Scientist: The target is a Sel1 repeat family protein from Providencia, possibly just one domain of it, and the binder is a nanobody. I number residues sequentially along each chain as shown.
Target: MIALSYPLNSIYKKYANKPSDPMAQFYLAEMYFEGKGVSKNYSRAIEWYIKSANQGYADAQLELGYLYYYGDVIKQDKDKASELFKKACLNGIEDYDELCAEWR
Starting nanobody: QVQLVESGGGSVQAGGSLRLSCAASGNINSIRVYGWFRQGPGKEREGVASIATLFAYTYYTDSVKGRFTISQDNAKNTIYLQMNSLKPEDTAMYFCAGSLLVRGLRLNADSFSYWGRGTQVTVSS

Predicted starting complex, target first:
């Protein structure tokens, strides 16, 4: 089951009506990053990740940190990645205990 | 643009061991997480184990903790699942999957964009 027939419309409708909400911004970023329901667009995905991360949303800080660390769709910046990993851990990212032990 | 090919499946007696392999090729530099999923007869697909490509952080579903180990060999672009102490309940088609998202580590299937065709594991009592 490749593109799972997932109720994307109901979840995206829920968050698309709240464009200033950091969780909604995070899910919009993932839509553009993967091309789910919209054409893939890394520039728009990164803009939404940044907005969400700037509001302290830990999952967005984690994903954006990985983007800066890999440097495949945005220019690599490992110092910025390190700061984002630290922020994600301070904001209570769940189930990443190994990362948070390393990047405190 | 990413291909995942599983191998190492087969039949084994309960209590036995198998090692699955997943050969990854194509544009794999973007893969953040590799995961193993399985689907037993008449069941929904479920997550088994995952590994983040950066720092090799791992995650396991409760039913396999202590029995299964996921690992990676970056030189061979291959992900392994070592399955020990196998039970009849482990009988399933096993799928290798790749995610562009770090949150795929938690084995949420909708986070995985690339899937192999699967390899059958059959555990007889």
């Amino acid at each position: 089951m490749i593109a799972l027939s997932y109720p994307l419309n109901s979840i995206y409708k829920k968050y698309a009506n709240k464009p200033s909400d950091p969780m909604a911004q995070f899910y919009l970023a993932e839509m553009y990053f993967e091309g789910k329901g919209v054409s893939k667009n890394y520039s728009r995905a990164i803009e939404w990740y940044i907005k969400s991360a700037n509001q302290g949303y830990a999952d967005a800080q984690l994903e954006l940190g990985y983007l800066y660390y890999y440097g495949d769709v945005i220019k690599q910046d490992k110092d910025k990645a390190s700061e984002l990993f630290k922020k994600a851990c301070l904001n209570g990212i769940e189930d990443y205990d190994e990362l948070c032990a390393e990047w405190r | 643009q990413v291909q995942l090919v599983e191998s190492g499946g087969g039949s084994v007696q309960a209590g036995g061991s198998l090692r699955l392999s997943c050969a990854a090729s194509g544009n794999i530099n973007s893969i953040r997480v590799y995961g193993w999923f399985r689907q037993g007869p008449g069941k929904e697909r479920e997550g088994v184990a995952s590994i983040a490509t950066l720092f090799a952080y791992t995650y396991y579903t409760d039913s396999v903790k202590g029995r299964f180990t996921i690992s990676q060999d970056n030189a061979k672009n291959t992900i392994y699942l070592q399955m020990n102490s196998l039970k009849p309940e482990d009988t399933a088609m096993y799928f290798c999957a790749g995610s562009l998202l770090v949150r795929g580590l938690r084995l949420n299937a909708d986070s995985f964009s690339y899937w192999g065709r699967g390899t059958q594991v059959t555990v007889s009592s």
How does the starting design sit?

Colleague: First, a caution: the structures and the verdicts alike are computed, not measured, so whether any of these designs really binds is unknown. In the model, all three CDRs touch the target. From CDR1, binder Arg32 packs against target Tyr70 and forms a salt bridge with target Asp72. From CDR2, Leu54 and Phe55 lie against target aromatics including Tyr69, while Tyr57 reaches target Glu98, Leu99 and Glu102. From CDR3, Leu101 sits among target Glu30, Phe33, Glu34 and Glu63. Its neighbor Val102 packs on target Leu62, Glu63, Tyr66 and Tyr96, and Arg103 pairs with target Glu30. The surface is a mix of greasy aromatic side chains and acids.

Scientist: Round 1 is Y59K, in CDR2. How does it fare?

Colleague: Y59K is favored by the calculation and becomes the template. The binder's Tyr59 has no steady contact with the target, whereas Lys59 forms a salt bridge with target Asp95. The likely reason is simple charge pairing: a positive side chain now faces an acid. Arg103 of the binder also gains a backbone hydrogen bond to target Tyr96.

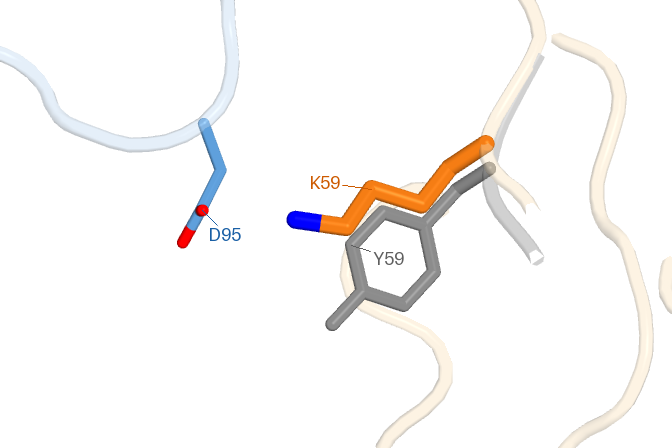
Y59K beside target Asp95, with the old side chain in gray, the new one in orange and the target residue in blue. Dashes in these pictures mark polar contacts in a single prediction; a bond that most other predictions lack is treated as absent in the text.

Scientist: Round 2 moves to CDR1 with R32I. What happens?

Colleague: This substitution is expected to reduce affinity, so the Y59K design remains the template. Arg32 packs on target Tyr70 and pairs with target Asp72. Ile32 still packs on Tyr70, and on Tyr66 too, but the salt bridge is gone. An uncharged side chain can't replace that pairing, which probably accounts for some of the loss. Several CDR3 contacts, made by Val102, Arg103 and Arg106, also disappear.

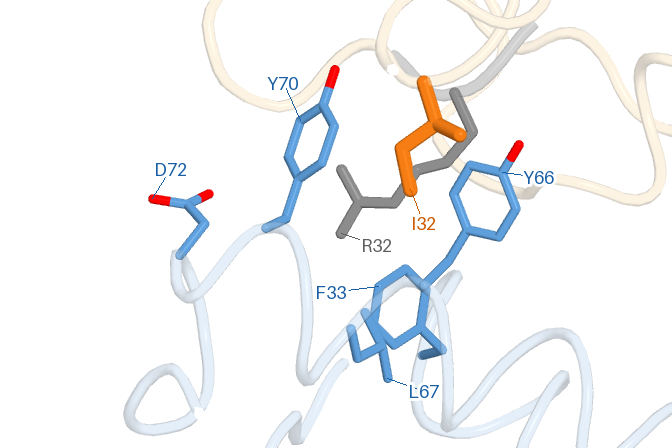
R32I, with target residues Phe33, Tyr66, Leu67, Tyr70 and Asp72.

Scientist: Round 3 is R106N, in CDR3. Is that better or worse?

Colleague: Worse: predicted binding is weaker, and Arg106 is kept. In the template, that arginine forms salt bridges with target Asp59 and Asp95, hydrogen-bonds to the backbone of Glu94 and packs on Tyr96. Asn106 makes no steady contact. Asparagine is shorter and carries no charge, so it plausibly can't hold the two acids. The whole pose shifts as well, and binder Phe55 loses its packing on target Tyr69.

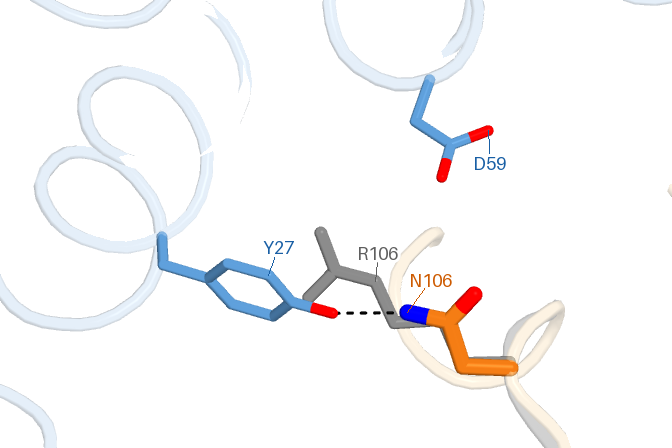
R106N, with the old binder laid onto the new pose, near target Tyr27 and Asp59.

Scientist: Round 4 goes back to CDR1 for S30E. What does the calculation say?

Colleague: It sees essentially no difference for S30E, and the template stays as it was. Ser30 has no steady target contact, and Glu30 of the binder only grazes target Lys40 and Tyr42. An acid near a lysine could help in principle, but the contact is probably too slight to matter.

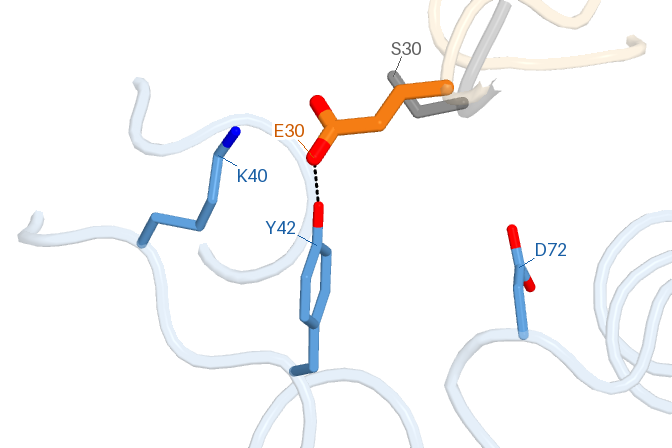
S30E, with target residues Lys40, Tyr42 and Asp72.

Scientist: Round 5 is V102E, in CDR3. How does it do?

Colleague: V102E is disfavored by the calculation and isn't carried forward. Val102 packs on target Leu62, Glu63, Tyr66 and Tyr96. Glu102 keeps the backbone hydrogen bonds to Glu63 and Tyr96 and adds one to Tyr70, yet of the packing only Tyr66 remains. The probable cost is a charged side chain replacing a greasy one, right beside an acid of the target.

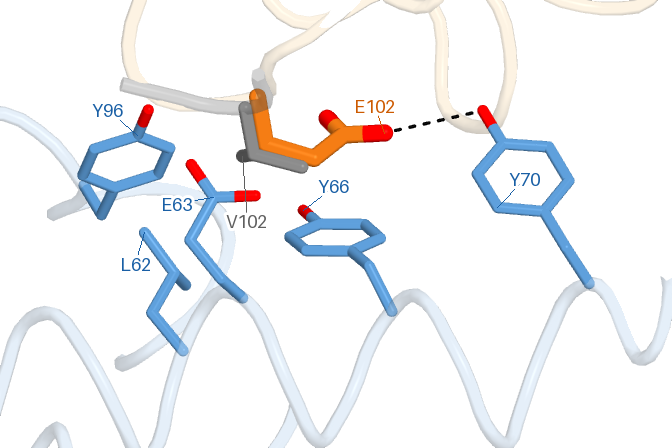
V102E, with target residues Leu62, Glu63, Tyr66, Tyr70 and Tyr96.

Scientist: Round 6 is S111K, near the end of CDR3. And the result?

Colleague: Predicted binding is weaker with S111K, so Ser111 stays. The serine only brushes target Glu34, and the lysine only brushes target Glu30. Nearby, binder Arg103 trades its packing on Glu30 for packing on target Asp59. A lysine among acids might look promising, and these contacts don't really explain why it falls short.

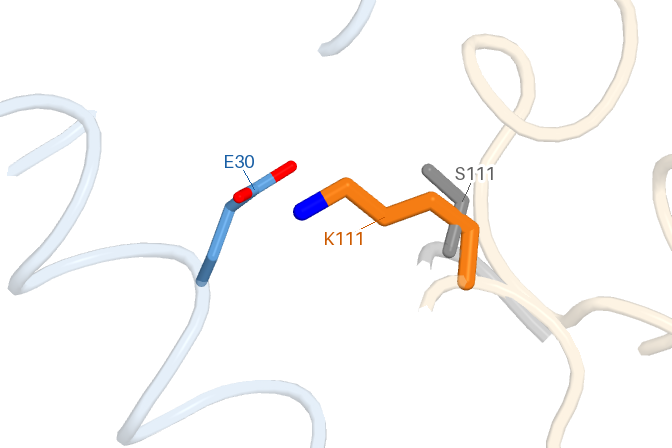
S111K, with target Glu30.

Scientist: Round 7 is F55S, in CDR2. What becomes of the interface?

Colleague: F55S is expected to reduce affinity sharply, and the template is unchanged. Phe55 packs on target Tyr66, Tyr69, Phe85 and Trp103. With Ser55 the prediction no longer settles on a trustworthy arrangement, so there are no new contacts to read. Serine is small and polar, and it presumably can't fill a place among so many aromatic rings.

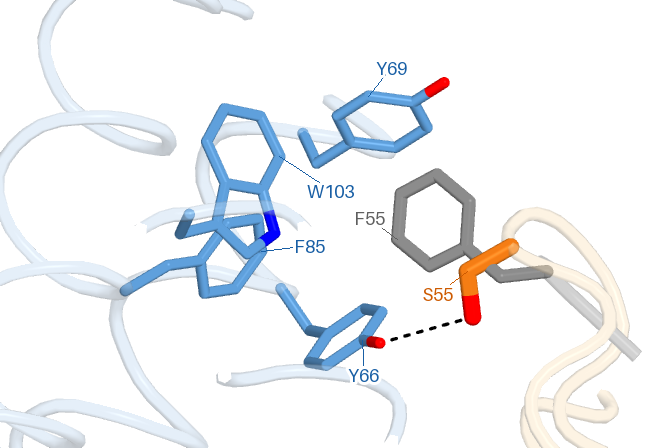
F55S, with target residues Tyr66, Tyr69, Phe85 and Trp103.

Scientist: Round 8 combines three substitutions, Y57S/V102A/R103S, one in CDR2 and two in CDR3. Where does that land?

Colleague: Together they are expected to enhance affinity, and all three enter the template. Tyr57 packs on target Glu98, Leu99 and Glu102; Ser57 instead packs on Tyr96 and hydrogen-bonds to Glu98. Ala102 keeps Leu62, Tyr66 and both backbone hydrogen bonds, but loses the packing on Glu63 and Tyr96. Ser103 swaps the salt bridge with target Glu30 for a hydrogen bond. On paper that is a loss of contact, though the smaller side chains may let the loops settle more closely: binder Leu54 gains Phe85, and Ala52 gains Tyr96. No single substitution can take the credit.

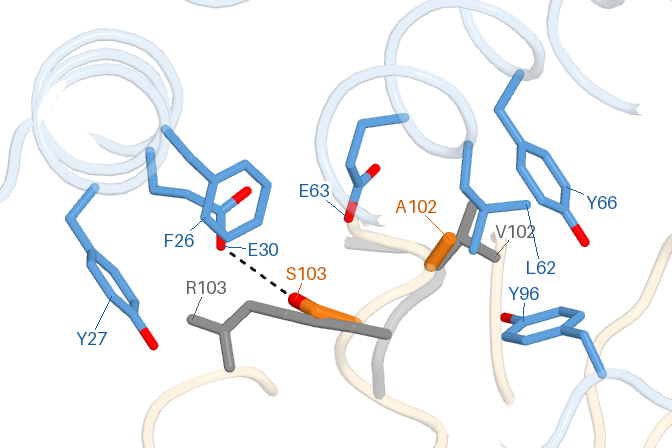
V102A and R103S, with target residues Phe26, Tyr27, Glu30, Leu62, Glu63, Tyr66 and Tyr96.

Scientist: Round 9 is L100S, in CDR3. Does it matter?

Colleague: It does, for the worse: L100S is disfavored by the calculation, and Leu100 is retained. Leu100 only skims target Phe33, while Ser100 skims Phe33 and Glu34. Losing a greasy side chain near a phenylalanine may hurt a little, but such light contacts leave most of the result unexplained.

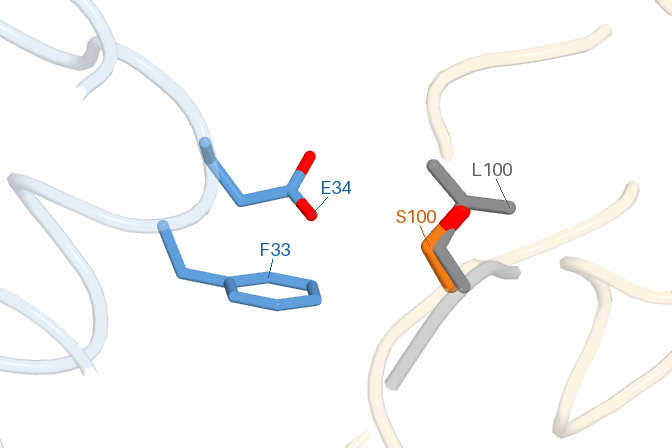
L100S, with target residues Phe33 and Glu34.

Scientist: Round 10 is another triple, F55M/S57G/L105F, across CDR2 and CDR3. How is it judged?

Colleague: Predicted binding is far weaker, and none of the three is adopted. Met55 actually touches more than Phe55 does in this template, adding target Leu62 and Trp103 to Phe85 and Leu99. Gly57 loses the hydrogen bond to target Glu98, as expected with no side chain to offer one. Phe105 gives up Asp95 but gains Glu98 and Leu99. Elsewhere, binder Arg32 switches its salt bridge from target Asp72 to Glu63, and Thr53 loses its hydrogen bond to Tyr70. The three arrive together, so the blame can't be divided.

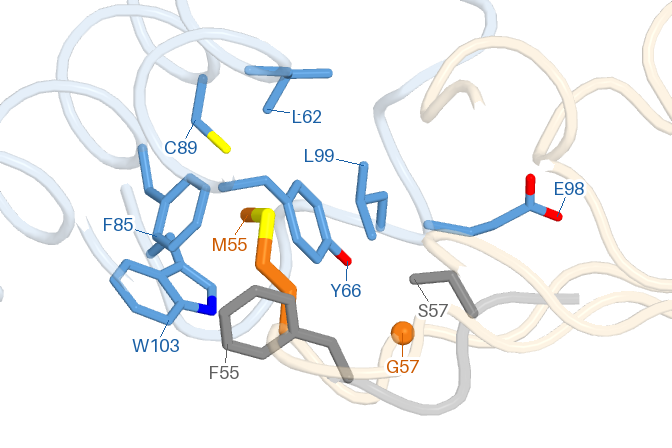
F55M and S57G, with target residues Leu62, Tyr66, Phe85, Cys89, Glu98, Leu99 and Trp103.

Scientist: Round 11 is L101D, in CDR3. What does that do?

Colleague: L101D is expected to reduce affinity, and Leu101 holds its place. The leucine packs on target Glu30, Phe33, Glu34 and Glu63. Asp101 loses that packing and puts a negative charge close to Glu30, so repulsion between like charges is a likely cause. Binder Arg32 also leaves target Asp72 for Glu63.

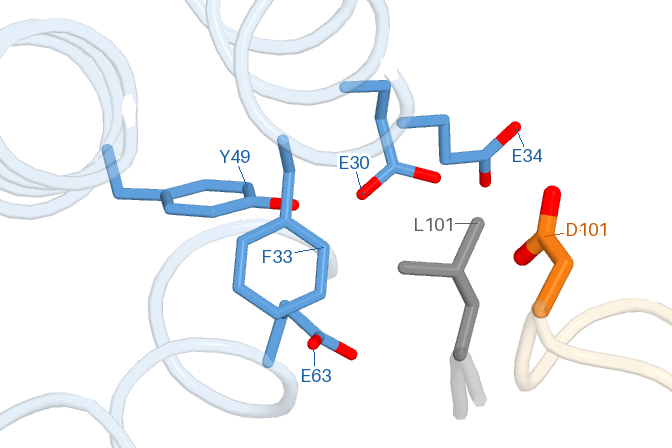
L101D, with target residues Glu30, Phe33, Glu34, Tyr49 and Glu63.

Scientist: Round 12 tries the same position with L101F. Any change?

Colleague: Hardly any: the calculation rates L101F level with the template, which therefore stays. Phe101 packs on the same four target residues as Leu101, namely Glu30, Phe33, Glu34 and Glu63. Both side chains are large and greasy, which probably explains why they are interchangeable here.

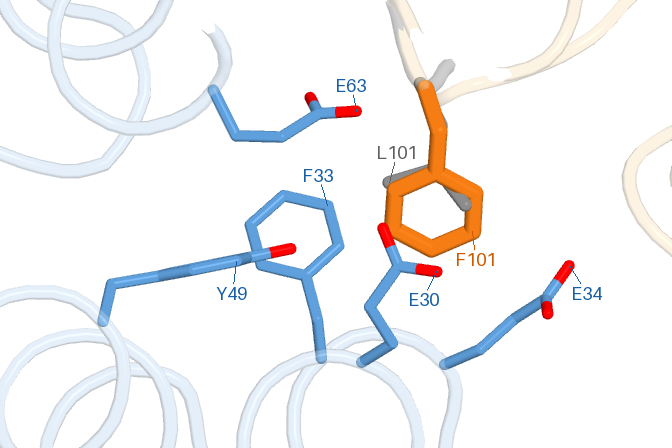
L101F, with target residues Glu30, Phe33, Glu34, Tyr49 and Glu63.

Scientist: Round 13 is A52L/F55E/L105W, two in CDR2 and one in CDR3. What is the verdict?

Colleague: The combination is strongly disfavored by the calculation, and the template doesn't change. Before it, Ala52 packs on target Tyr96, Phe55 on Phe85 and Leu99, and Leu105 on Asp95 and Tyr96. Afterward the model offers no reliable placement for the binder. A charged glutamate in place of Phe55 is a plausible culprit, since it would face greasy residues, but the bulkier Leu52 and Trp105 can't be cleared.

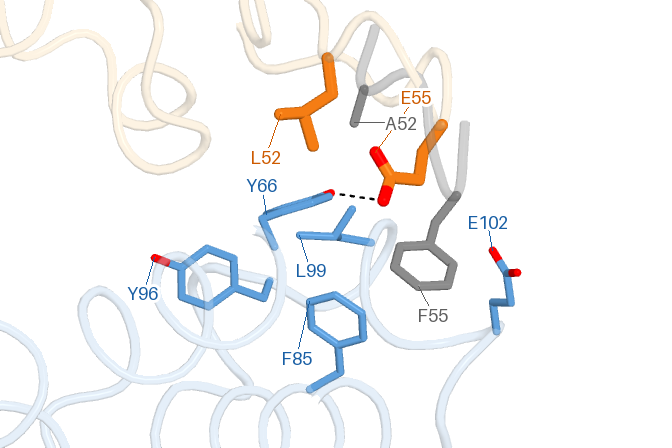
A52L and F55E, with target residues Tyr66, Phe85, Tyr96, Leu99 and Glu102.

Scientist: Round 14 is T53P, in CDR2. How does that compare?

Colleague: Predicted binding is stronger, and T53P joins the template. That may surprise, because Thr53 hydrogen-bonds to target Tyr70 and Pro53 makes no steady contact at all. What improves is next door: binder Phe55 now also packs on target Tyr66 and Tyr96. Proline is rigid, so it may hold the loop in a shape that suits Phe55, though the contacts alone don't prove it.

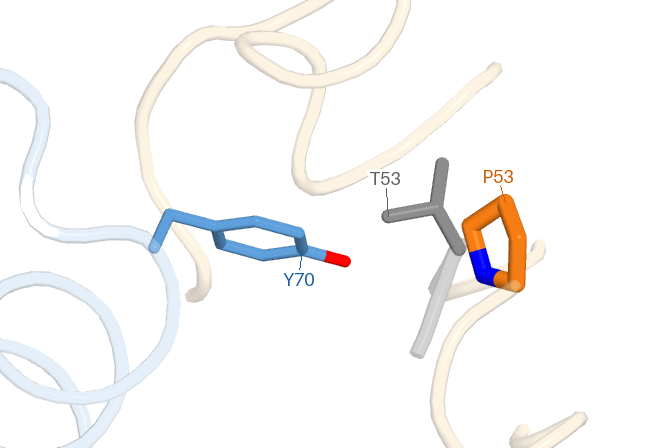
T53P, with target Tyr70.

Scientist: Round 15 is S57Y/K59R/L105I, again spanning CDR2 and CDR3. What comes of it?

Colleague: This trio is expected to reduce affinity by a wide margin, so the template keeps Ser57, Lys59 and Leu105. Tyr57 packs on target Asp95, Tyr96, Glu98 and Leu99, but the serine's hydrogen bond to Glu98 is replaced by one to the backbone of Asp95. Arg59 preserves the salt bridge with Asp95, as its like charge would suggest. Ile105 holds Tyr96 but drops Asp95, and binder Ala52 and Phe55 both lose Tyr96. These changes seem too modest for so large a drop, and the three can't be separated.

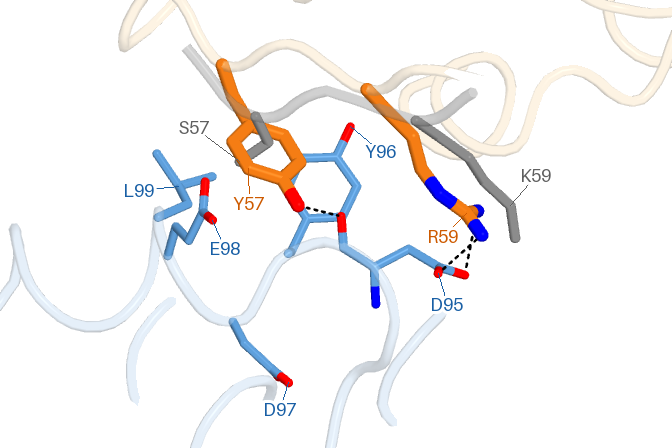
S57Y and K59R, with target residues Asp95, Tyr96, Asp97, Glu98 and Leu99.

Scientist: Round 16 is F55L/T58R/A102D, two in CDR2 and one in CDR3. How does it turn out?

Colleague: It is much worse by the calculation, and none of the three is kept. Phe55 packs on target Tyr66, Phe85, Tyr96 and Leu99; Thr58 only grazes Asp95 and Glu98; Ala102 packs on Leu62 and Tyr66. With the trio in place, no dependable pose emerges. Asp102 would bring a negative charge near target Glu63, which may contribute, but the shares of Leu55 and Arg58 remain unknown.

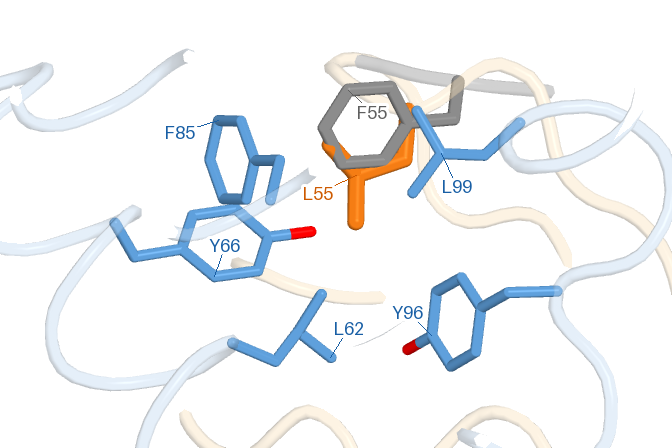
F55L, with target residues Leu62, Tyr66, Phe85, Tyr96 and Leu99.

Scientist: So which design ends up best overall?

Colleague: The one carrying Y59K, Y57S/V102A/R103S and T53P. The calculation places it far ahead of the starting design, with a confidently predicted interface.
Final nanobody: QVQLVESGGGSVQAGGSLRLSCAASGNINSIRVYGWFRQGPGKEREGVASIAPLFASTKYTDSVKGRFTISQDNAKNTIYLQMNSLKPEDTAMYFCAGSLLASGLRLNADSFSYWGRGTQVTVSS

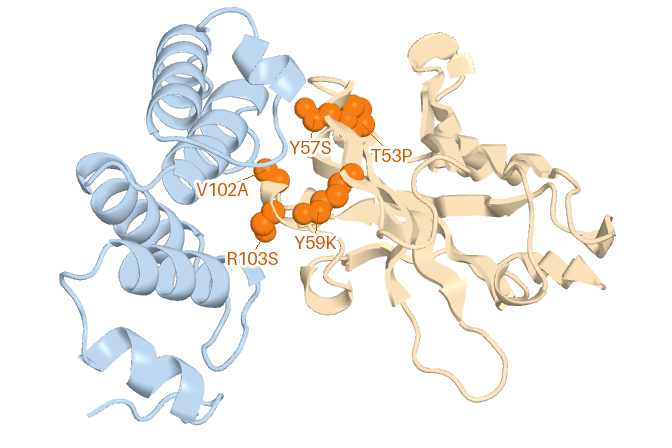
The whole final complex, with the target in pale blue, the binder in pale orange and the side chains that differ from the start as orange spheres.

Scientist: What, then, does this target want from a binder?

Colleague: The predictions favor greasy side chains for the aromatic patch and positive charges for the acids around it. Binder position 55 is the clearest case: phenylalanine sits among target Tyr66, Phe85, Tyr96 and Leu99, and serine alone ruins the prediction. Methionine, glutamate and leucine there also fail badly, though always in company. Position 101 wants a large greasy side chain, leucine or phenylalanine, and not aspartate.

For charge, the predictions favor arginine at 32 for target Asp72, arginine at 106 for Asp59, and lysine at 59 for Asp95. Arginine at 59 keeps that bridge but is tried only within a losing trio. Positive charge is no cure-all, since lysine at 111 does worse than serine.

At 102, a small or medium greasy residue looks suitable. Glutamate is worse there, and aspartate appears only in a failed combination. Serine at 57 and 103 arrives with alanine at 102, so their separate merits are unknown. Proline at 53 is favored over threonine despite touching nothing steadily. Leucine is the safer choice at 100 and, more tentatively, at 105, where every replacement comes inside a losing group. Position 30 seems indifferent.

Above all, the predictions advise against putting acids beside target Glu30 and Glu63, or polar residues where Phe55 sits.